Side-chain changes in a minibinder against VapC

The target is ribonuclease VapC from Methylobacterium.

Target sequence: MSRIYCDTNILLPAFVKEAESLRIEAWLHDPAVQPVLSDLVVLEFSATLSRLVRERRAKVDEAREVVRVFTIWRQARGRPLTITRQMFALARIIVEDATLGVRGPDALHLALLQVTGLPFATFDARLARAAAGLGLTTMEPPPL

Starting binder sequence: SDEYELEVKFEYDGDEYDLKVEYDASDADFPHRVRKEVKVKDSDGDEDYTASISIFDGPFEDNIVIVVLDLKDKDGNIVHEHDGILKAKKL

Predicted starting complex, target first:
């Protein structure tokens, strides 16, 4: 069983139909995959669904249902990762490095990864490049 | 066709409910959701409720679904929620 830190954009296709849905569903069905999620990812998931409603890409009741589905799924399959004061302190150093060009939430993801050493799954190419630039391990779910 | 049966059991306000729901997985709309409504009554037969049941073919093993249930009174108010992971029986 391989623990992998997952941000919202790698998980979202399993809950909102889009181009990568079948790939991510198959990946998350693999019992060798152990998704790791922080409360930051949980917050960002809800924020993403709220944005889809504001953009008229989802109805309010649909977004509410998807958040409930995600809650049930992450309680059954997800491993929680606690955010510590050390991680916030590291994130501040990361965000202050102008050469990385990352915002606070992204810097917190990177700090989490620095502390834990977990491989990182994301569809955010900028964040993946920042992680690689810090010497962190990134991975892509296998293609279908 | 891709027909299944679910049994959803829950308790609300001292009553036990046991709902059997048939659905066709090919009817899914957003995102892999099939929605059903079932009329139910309390144990005395005095109160009418509607169970709005959304079935999600989520990132689990085959025939494992996530169910999101809203129990509504006759005025449409949600009086109870029941969410869970269930195994659907293929028909």
């Amino acid at each position: 069983m391989s623990r992998i830190y997952c941000d919202t954009n790698i998980l979202l296709p399993a809950f909102v139909k889009e181009a990568e849905s079948l790939r991510i569903e198959a990946w998350l069905h693999d019992p060798a995959v152990q998704p790791v999620l922080s409360d930051l990812v949980v917050l960002e998931f809800s924020a993403t669904l709220s944005r889809l409603v504001r953009e008229r890409r989802a109805k309010v009741d649909e977004a509410r249902e998807v958040v409930r589905v995600f809650t049930i799924w992450r309680q059954a399959r997800g491993r929680p990762l606690t955010i510590t004061r050390q991680m916030f302190a590291l994130a501040r150093i990361i965000v202050e490095d102008a050469t990385l060009g990352v915002r606070g939430p992204d810097a917190l993801h990177l700090a989490l990864l620095q502390v834990t050493g977990l491989p990182f799954a994301t569809f955010d190419a900028r964040l993946a490049r920042a992680a690689a630039g810090l010497g962190l391990t990134t991975m892509e779910p296998p293609p279908l | 066709s891709d027909e299944y049966e679910l049994e959803v059991k829950f308790e609300y306000d001292g009553d036990e409910y046991d709902l059997k729901v048939e659905y066709d997985a090919s009817d899914a709309d957003f995102p892999h959701r099939v929605r059903k409504e079932v009329k139910v009554k309390d144990s005395d037969g005095d109160e009418d409720y509607t169970a709005s049941i959304s079935i999600f073919d989520g990132p689990f093993e085959d025939n494992i679904v996530i169910v999101v249930l809203d129990l509504k009174d006759k005025d449409g108010n949600i009086v109870h929620e029941h969410d869970g992971i269930l195994k659907a029986k293929k028909l």

All structures and effects on binding described here come from computation, not from measurement.

1. The changes p.Phe30Gly and p.Arg35Val are together predicted to be neutral relative to the starting binder, our first reference. Binder Phe30 lies in a loop against target Val16 and Glu62, whereas glycine only grazes target Lys17. On binder strand 3, valine gives up the salt bridges of Arg35 to target Asp61 and Glu65. New contacts from binder Pro31 to target Ala14 and from the Pro59 backbone to target Arg77 may compensate. The reference is unchanged.

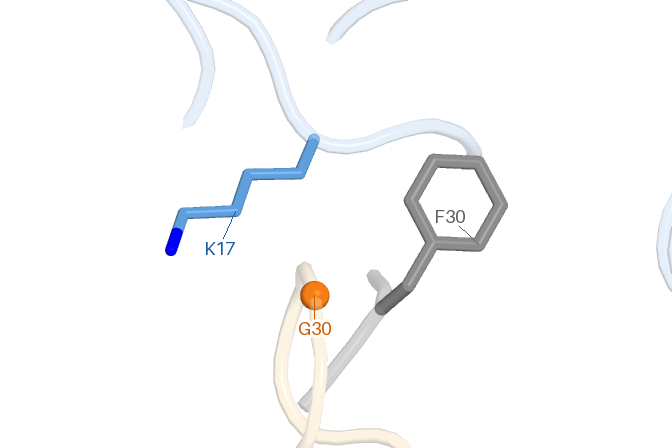
The p.Phe30Gly site near target Lys17, with the old binder laid onto the new pose; in the close-ups, old side chains are gray, new ones orange and target residues blue. Only one of the repeated predictions is pictured each time, with dashes for its possible hydrogen bonds; the text goes by what most predictions agree on, which may be fewer bonds.

2. With p.Leu69Ser, computed binding goes down sharply, and the change is discarded. Leu69, on binder strand 5, hydrogen-bonds to target Arg68 through its backbone; the variant cannot be placed reliably on the target. Serine has the same backbone, so this contact does not explain the loss. The leucine side chain may instead support the binder's own fold.

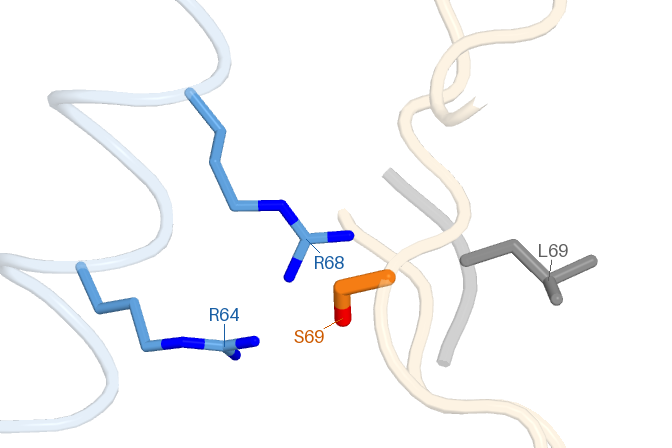
The p.Leu69Ser variant laid onto the earlier pose, with target Arg64 and Arg68.

3. The design carrying p.Ile66Trp and p.Ile85Tyr is far inferior by the score and is set aside. Binder Ile66, on strand 5, rests against target Val69, Ile72 and Trp73, while Ile85, on strand 6, also meets target Ile72. With the aromatic replacements, no dependable binding arrangement emerges. The rings may be too bulky for this hydrophobic helix face, although either change could be responsible.

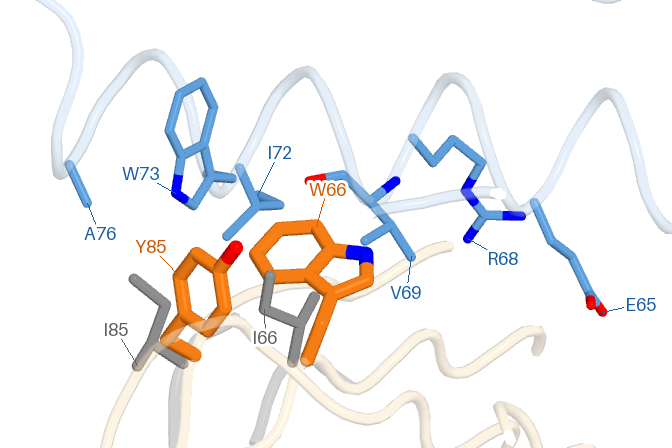
The p.Ile66Trp and p.Ile85Tyr variant laid onto the earlier pose, with target Glu65, Arg68, Val69, Ile72, Trp73 and Ala76.

4. Combining p.Phe60Tyr with p.Ile66Arg makes the modelled interaction much weaker, so neither is kept. The binder's loop residue Phe60 covers target Trp73, Ala76 and Arg77, and its backbone hydrogen-bonds to target His29. The variant's position on the target is uncertain. Arginine would bring a charge onto the nonpolar patch under Ile66, a plausible penalty, but the added tyrosine hydroxyl may also contribute.

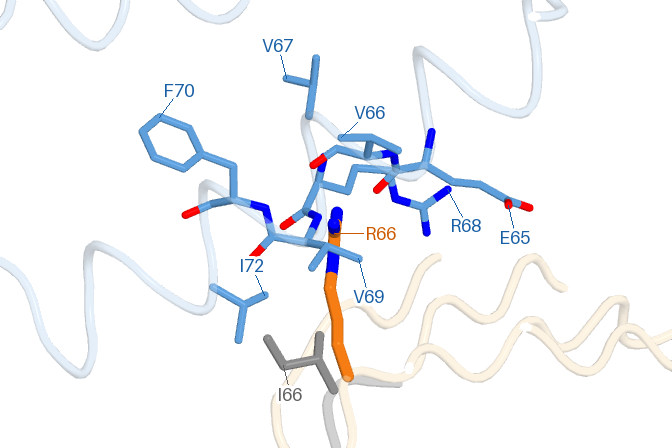
The p.Ile66Arg site laid onto the earlier pose, with target residues including Val69 and Ile72.

5. The pair p.Arg33Lys and p.Asp70Glu is predicted to be strongly deleterious and is dropped. On binder strand 3, Arg33 forms salt bridges with target Glu62 and Glu65; lysine retains only Glu65. On strand 5, Asp70 pairs with target Arg64 and Arg68, whereas glutamate finds no lasting partner. Binder Glu81 also loses its bridge to target Arg64. Both changes preserve charge, which suggests that reach and geometry matter at one or both sites.

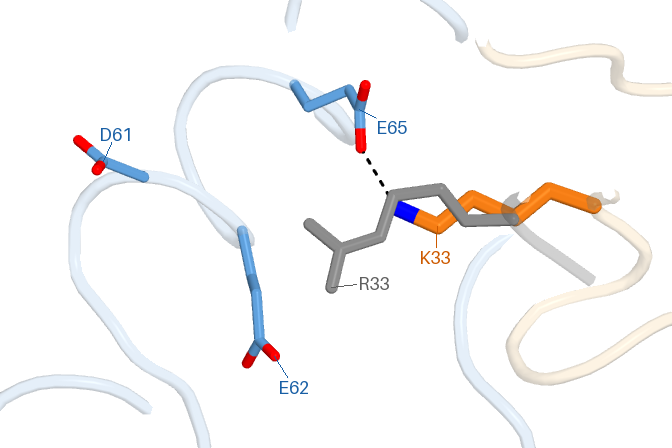
The p.Arg33Lys site with target Asp61, Glu62 and Glu65.

6. With p.Pro31Ala and p.Glu81Asp, computed binding stays level, and the reference stands. Binder Pro31 nestles against target Phe15, Val16 and Val66, while the smaller alanine only skims this area. On binder strand 6, Glu81 bridges to target Arg64 and lies along Arg68; aspartate bridges to Arg68 instead. New backbone hydrogen bonds from binder Ala28 and Phe30 to target Lys17 may offset the costs: binder Asp70 loses target Arg64, and binder Asp29 approaches the like-charged target Glu62.

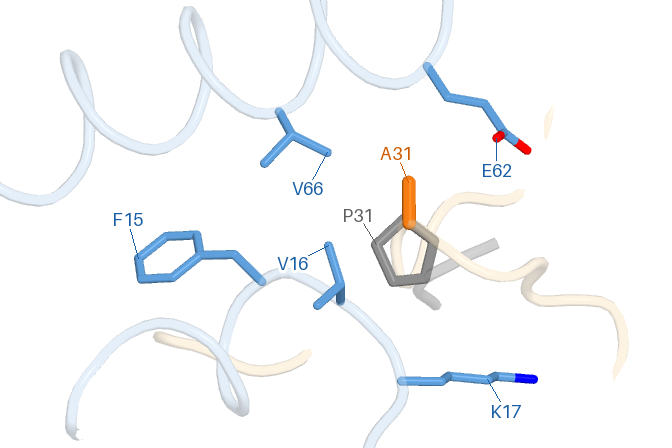
The p.Pro31Ala site with target Phe15, Val16, Lys17, Glu62 and Val66.

7. When p.Pro31Ala is made alone, predicted binding is weaker, and the change is not retained. Alanine again makes only glancing contact with the hydrophobic patch. Despite new backbone bonds to target Lys17, binder Asp29 sits near target Glu62, and both binder Asp70 and Glu81 lose their bridges to target Arg64. Comparison with design 6 suggests that aspartate at binder position 81 offsets the cost of alanine, perhaps by engaging target Arg68.

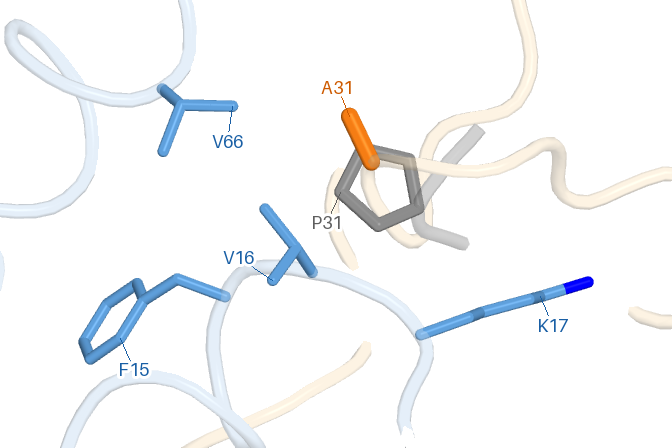
The p.Pro31Ala site with target Phe15, Val16, Lys17 and Val66.

8. A design with p.Phe30Gln and p.Arg35Phe is comparable to the reference by the score and does not replace it. Binder Gln30 leans on target Lys17 in place of Val16 and Glu62, and Phe35 cannot renew the salt bridges to target Asp61 and Glu65. Together with design 1, this suggests that both binder positions are tolerant.

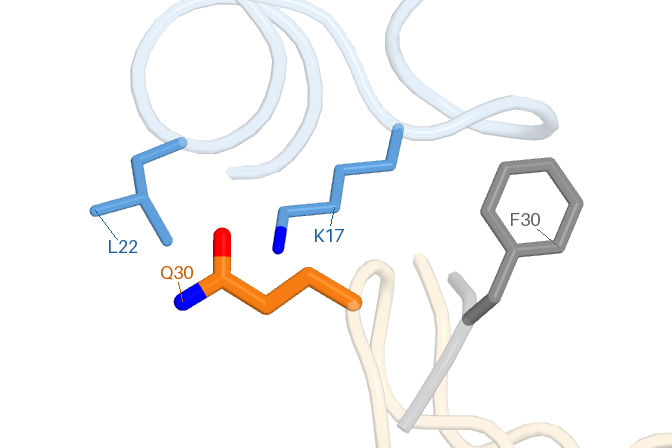
The p.Phe30Gln site near target Lys17 and Leu22, with the old binder laid onto the new pose.

9. The change p.Pro59Asp is predicted to be neutral and is not adopted. In this binder loop, proline touches target Leu28 and Trp73. Aspartate loses that packing and brings its negative charge near target Glu25, while binder Phe60 loses its backbone bond to target His29. These contacts look unfavorable and do not explain why the change is tolerated.

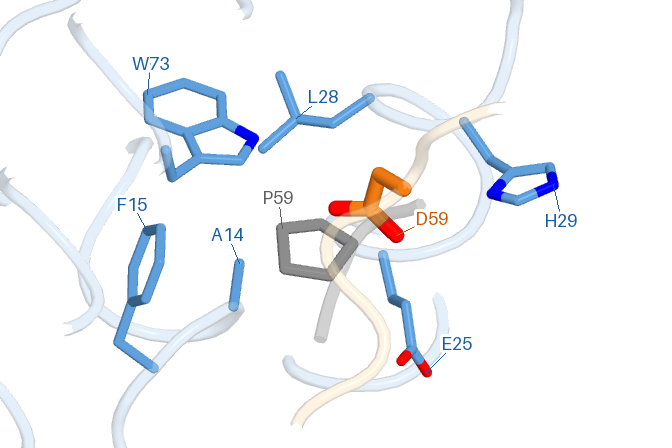
The p.Pro59Asp site with target Ala14, Phe15, Glu25, Leu28, His29 and Trp73.

10. After p.Ile78Val, the modelled interaction is essentially unchanged, and the reference stays. Binder Ile78, in a loop, merely brushes target Arg64, and the shorter valine makes no persistent contact. Such a marginal contact probably has little to contribute.

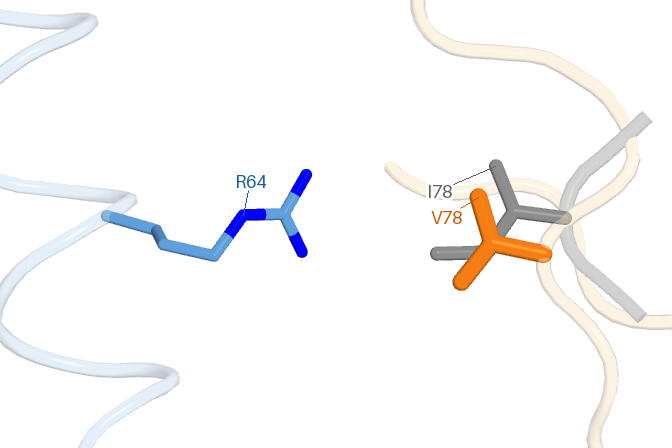
The p.Ile78Val site with target Arg64.

11. With p.Asp2Asn and p.His32Leu, computed binding goes up, and this design becomes the reference. Binder position 2 stays clear of the target in either form. The binder's loop residue His32 lies against target Lys17 and hydrogen-bonds to Glu25, whereas leucine has no consistent contact in this model. Binder Arg33 also loses its bridge to target Glu65. The contacts do not account for the gain, and neither change can be credited alone.

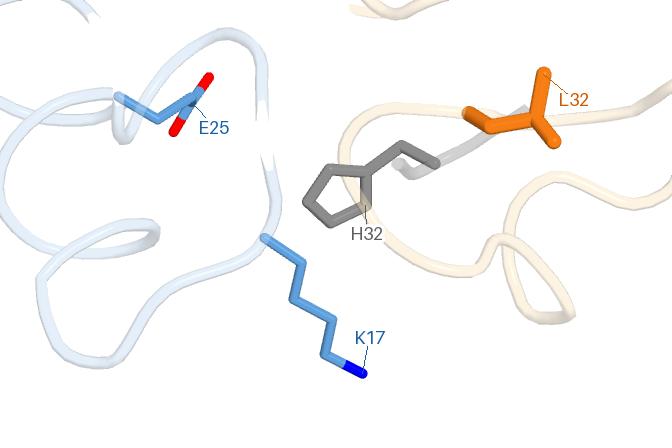
The p.His32Leu site with target Lys17 and Glu25.

12. Predicted binding is far weaker with p.Phe60Ser and p.Val68Gln, which are discarded. In the new reference, binder Phe60 meets target Ala76 and Arg77, and Val68, on binder strand 5, lies against target Glu65 and Arg68. The variant has no well-defined placement. Both changes replace nonpolar side chains with polar ones, so lost hydrophobic packing at either site is a likely cause.

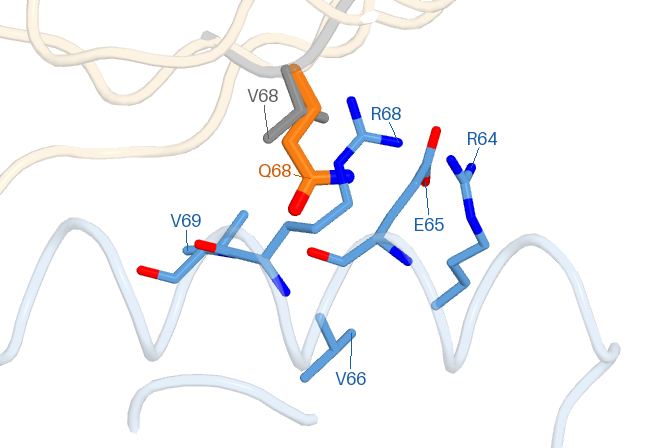
The p.Val68Gln site laid onto the earlier pose, with target Arg64, Glu65, Val66, Arg68 and Val69.

13. The combination of p.Phe56Met and p.Ile85Thr is inferior by the score and is not carried forward. Phe56, on binder strand 4, spans target Glu65 and Val69; methionine reaches only Val69. Binder Thr85 scarcely meets target Ile72, which isoleucine covers. Nearby, binder Pro59 trades target Arg77 for Leu28 and Phe60 gains target Trp73, but Gly58 loses its bond to target His29 and Val68 leaves target Glu65. Thinner coverage of the target helix may explain the decline.

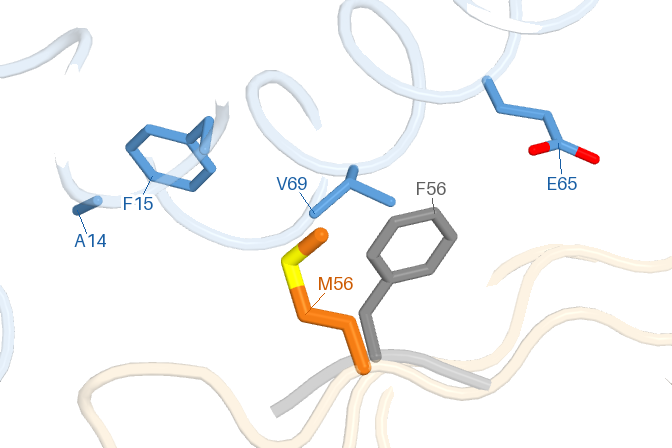
The p.Phe56Met site with target Ala14, Phe15, Glu65 and Val69.

14. Introducing p.Phe56Ser with p.Val68Phe sends computed binding steeply down, and the reference is retained. Binder Phe56 and Val68 together cover target Glu65, Arg68 and Val69, but the variant yields no trustworthy arrangement. Serine may leave a gap, the new phenylalanine may crowd the helix, or both. Moving the aromatic ring between these strands evidently does not preserve the fit.

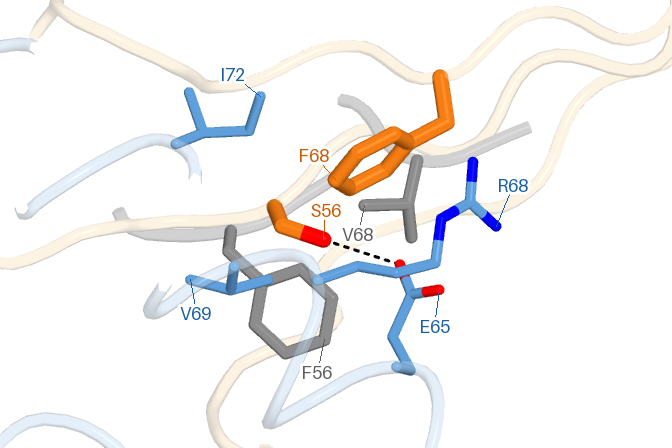
The p.Val68Phe and p.Phe56Ser sites with target Glu65, Arg68, Val69 and Ile72.

15. Together, p.Ile66Glu and p.Glu81Leu are predicted to be highly deleterious, and both are dropped. Glutamate would put a charge where binder Ile66 meets target Val69, Ile72 and Trp73, and leucine cannot replace the bridge from binder Glu81 to target Arg64. The modelled complex is unreliable. Aromatic, basic and acidic replacements of Ile66 all accompany large predicted losses, suggesting a need for a compact nonpolar residue, although none is tested alone.

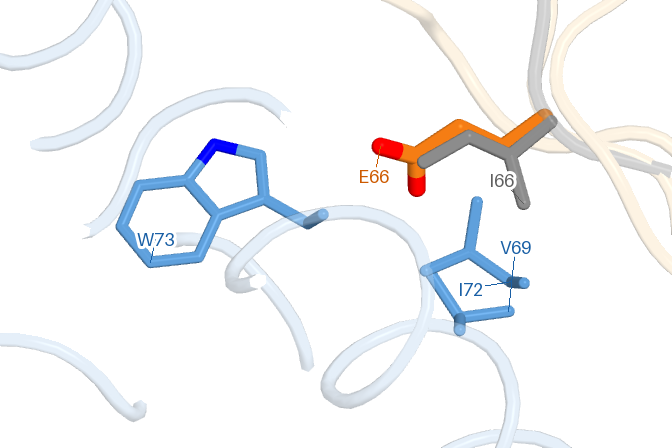
The p.Ile66Glu site laid onto the earlier pose, with target Val69, Ile72 and Trp73.

16. With p.Glu61Pro, the modelled interaction gets stronger, giving a new reference. The binder's loop residue Glu61 has no regular partner, whereas proline sits against target His29. The whole binder shifts: Phe30 exchanges target Ser21 for Arg57, Pro31 gains target Glu62, Arg35 bridges to target Asp61, and Pro59 leaves target Arg77. Binder Asp57 also moves away from the like-charged target Glu25. Proline may help both by packing directly and by stiffening the loop.

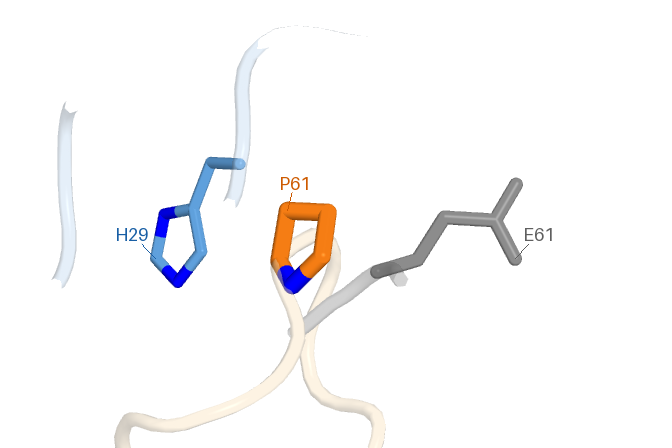
The p.Glu61Pro site with target His29.

17. The design with p.Pro31Leu and p.Pro59Leu is superior by the score and becomes the reference. Binder Leu31 keeps proline's contacts with target Glu62 and Val66, while the backbone bond to target Lys17 passes to Phe30. Binder Leu59 keeps target Phe15 and Trp73 and adds Ala14. Binder Leu32 now reaches target Ala14 too, and Arg33 lies along target Glu62. Fuller nonpolar packing from these loops may outweigh the loss of the binder's Arg35 salt bridge, Leu69 backbone bond and Phe56 contact with target Val66. The two changes cannot be separated.

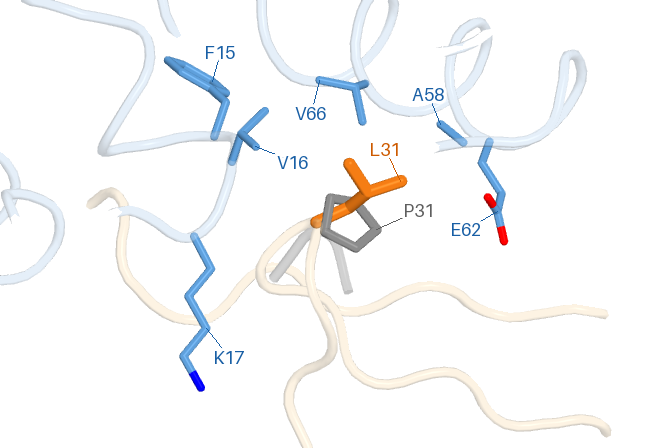
The p.Pro31Leu site with target Phe15, Val16, Lys17, Ala58, Glu62 and Val66.

18. For p.Arg35Asn, predicted binding is about the same, so arginine stays. Binder Arg35 now only grazes target Glu65, and asparagine makes no sustained contact. Elsewhere, binder Phe56 regains target Val66, while Asp29 nears the like-charged target Glu62. As in designs 1 and 8, position 35 appears dispensable.

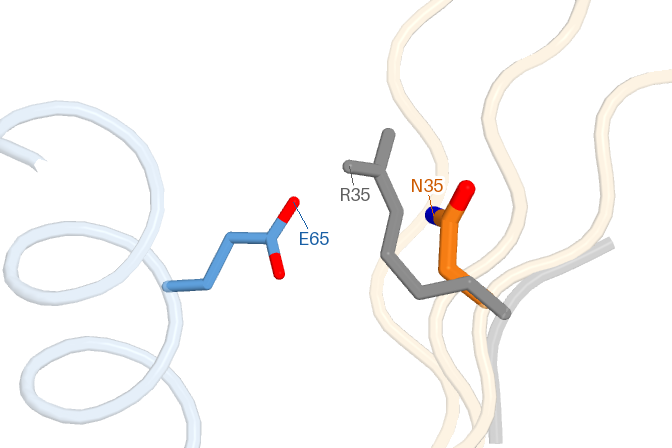
The p.Arg35Asn site with target Glu65.

19. The changes p.Gly58Phe and p.Asp83Trp leave computed binding roughly where it is and are not adopted. In the binder loop, Phe58 keeps glycine's backbone bond to target His29 and adds packing against target Glu25. On strand 6, Trp83 trades aspartate's salt bridge for packing along target Arg68, still touching Ile72. Binder Phe56 gains target Glu65, Val68 leaves target Arg68, and Asp70 loses both its attraction to target Arg68 and its unfavorable proximity to Glu65. Added surface contact may simply balance the lost salt bridges.

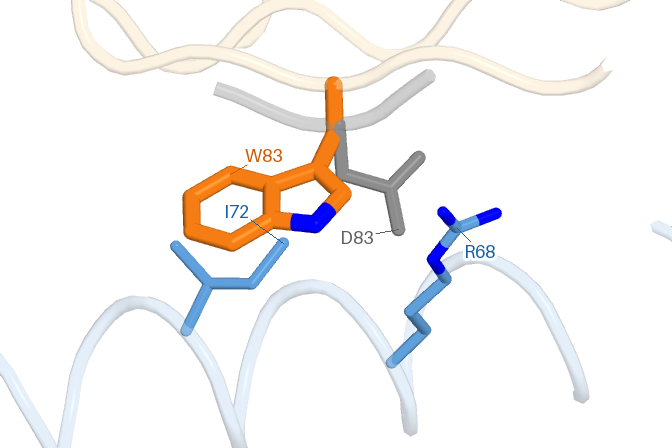
The p.Asp83Trp site with target Arg68 and Ile72.

The best design overall is design 17, which carries p.Asp2Asn, p.Pro31Leu, p.His32Leu, p.Pro59Leu and p.Glu61Pro. Its predicted binding is far stronger than that of the starting binder, and its interface is modelled with confidence.

Final binder sequence: SNEYELEVKFEYDGDEYDLKVEYDASDADFLLRVRKEVKVKDSDGDEDYTASISIFDGLFPDNIVIVVLDLKDKDGNIVHEHDGILKAKKL

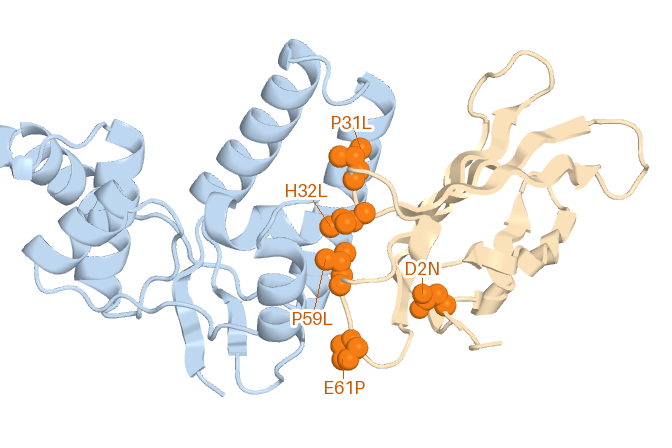
The whole final complex, with the target pale blue, the binder pale orange and the side chains that differ from the start as orange spheres.

Against this target, the predictions favor a closely fitted nonpolar surface over the helix bearing Val69, Ile72 and Trp73. The binder supplies it with aromatic Phe56 and Phe60 and branched Ile66, Val68 and Ile85. In the flanking binder loops, the predictions favor leucines at 31, 32 and 59, which between them cover target Ala14 to Lys17, Val66 and Trp73, and proline at 61 against target His29. Of these loop changes, only the proline shows its predicted benefit in isolation.

Around this core, the favored design matches the target's charges. Binder Arg33 pairs with target Glu62 and Glu65, and Ser54 hydrogen-bonds to Glu65. Acidic residues at binder positions 70, 81 and 83 face target Arg68, with Glu81 also reaching Arg64. Binder positions 30, 35 and 78 appear more permissive, as do 58 and 83 when changed together.

The predictions argue against charge or great bulk at binder position 66, polar replacements in the nonpolar core, alanine alone at 31 and serine at 69. They also caution against assuming that equal charges are interchangeable at 33 and 70. Most of these warnings rest on paired changes, so they apply more firmly to regions than to individual residues.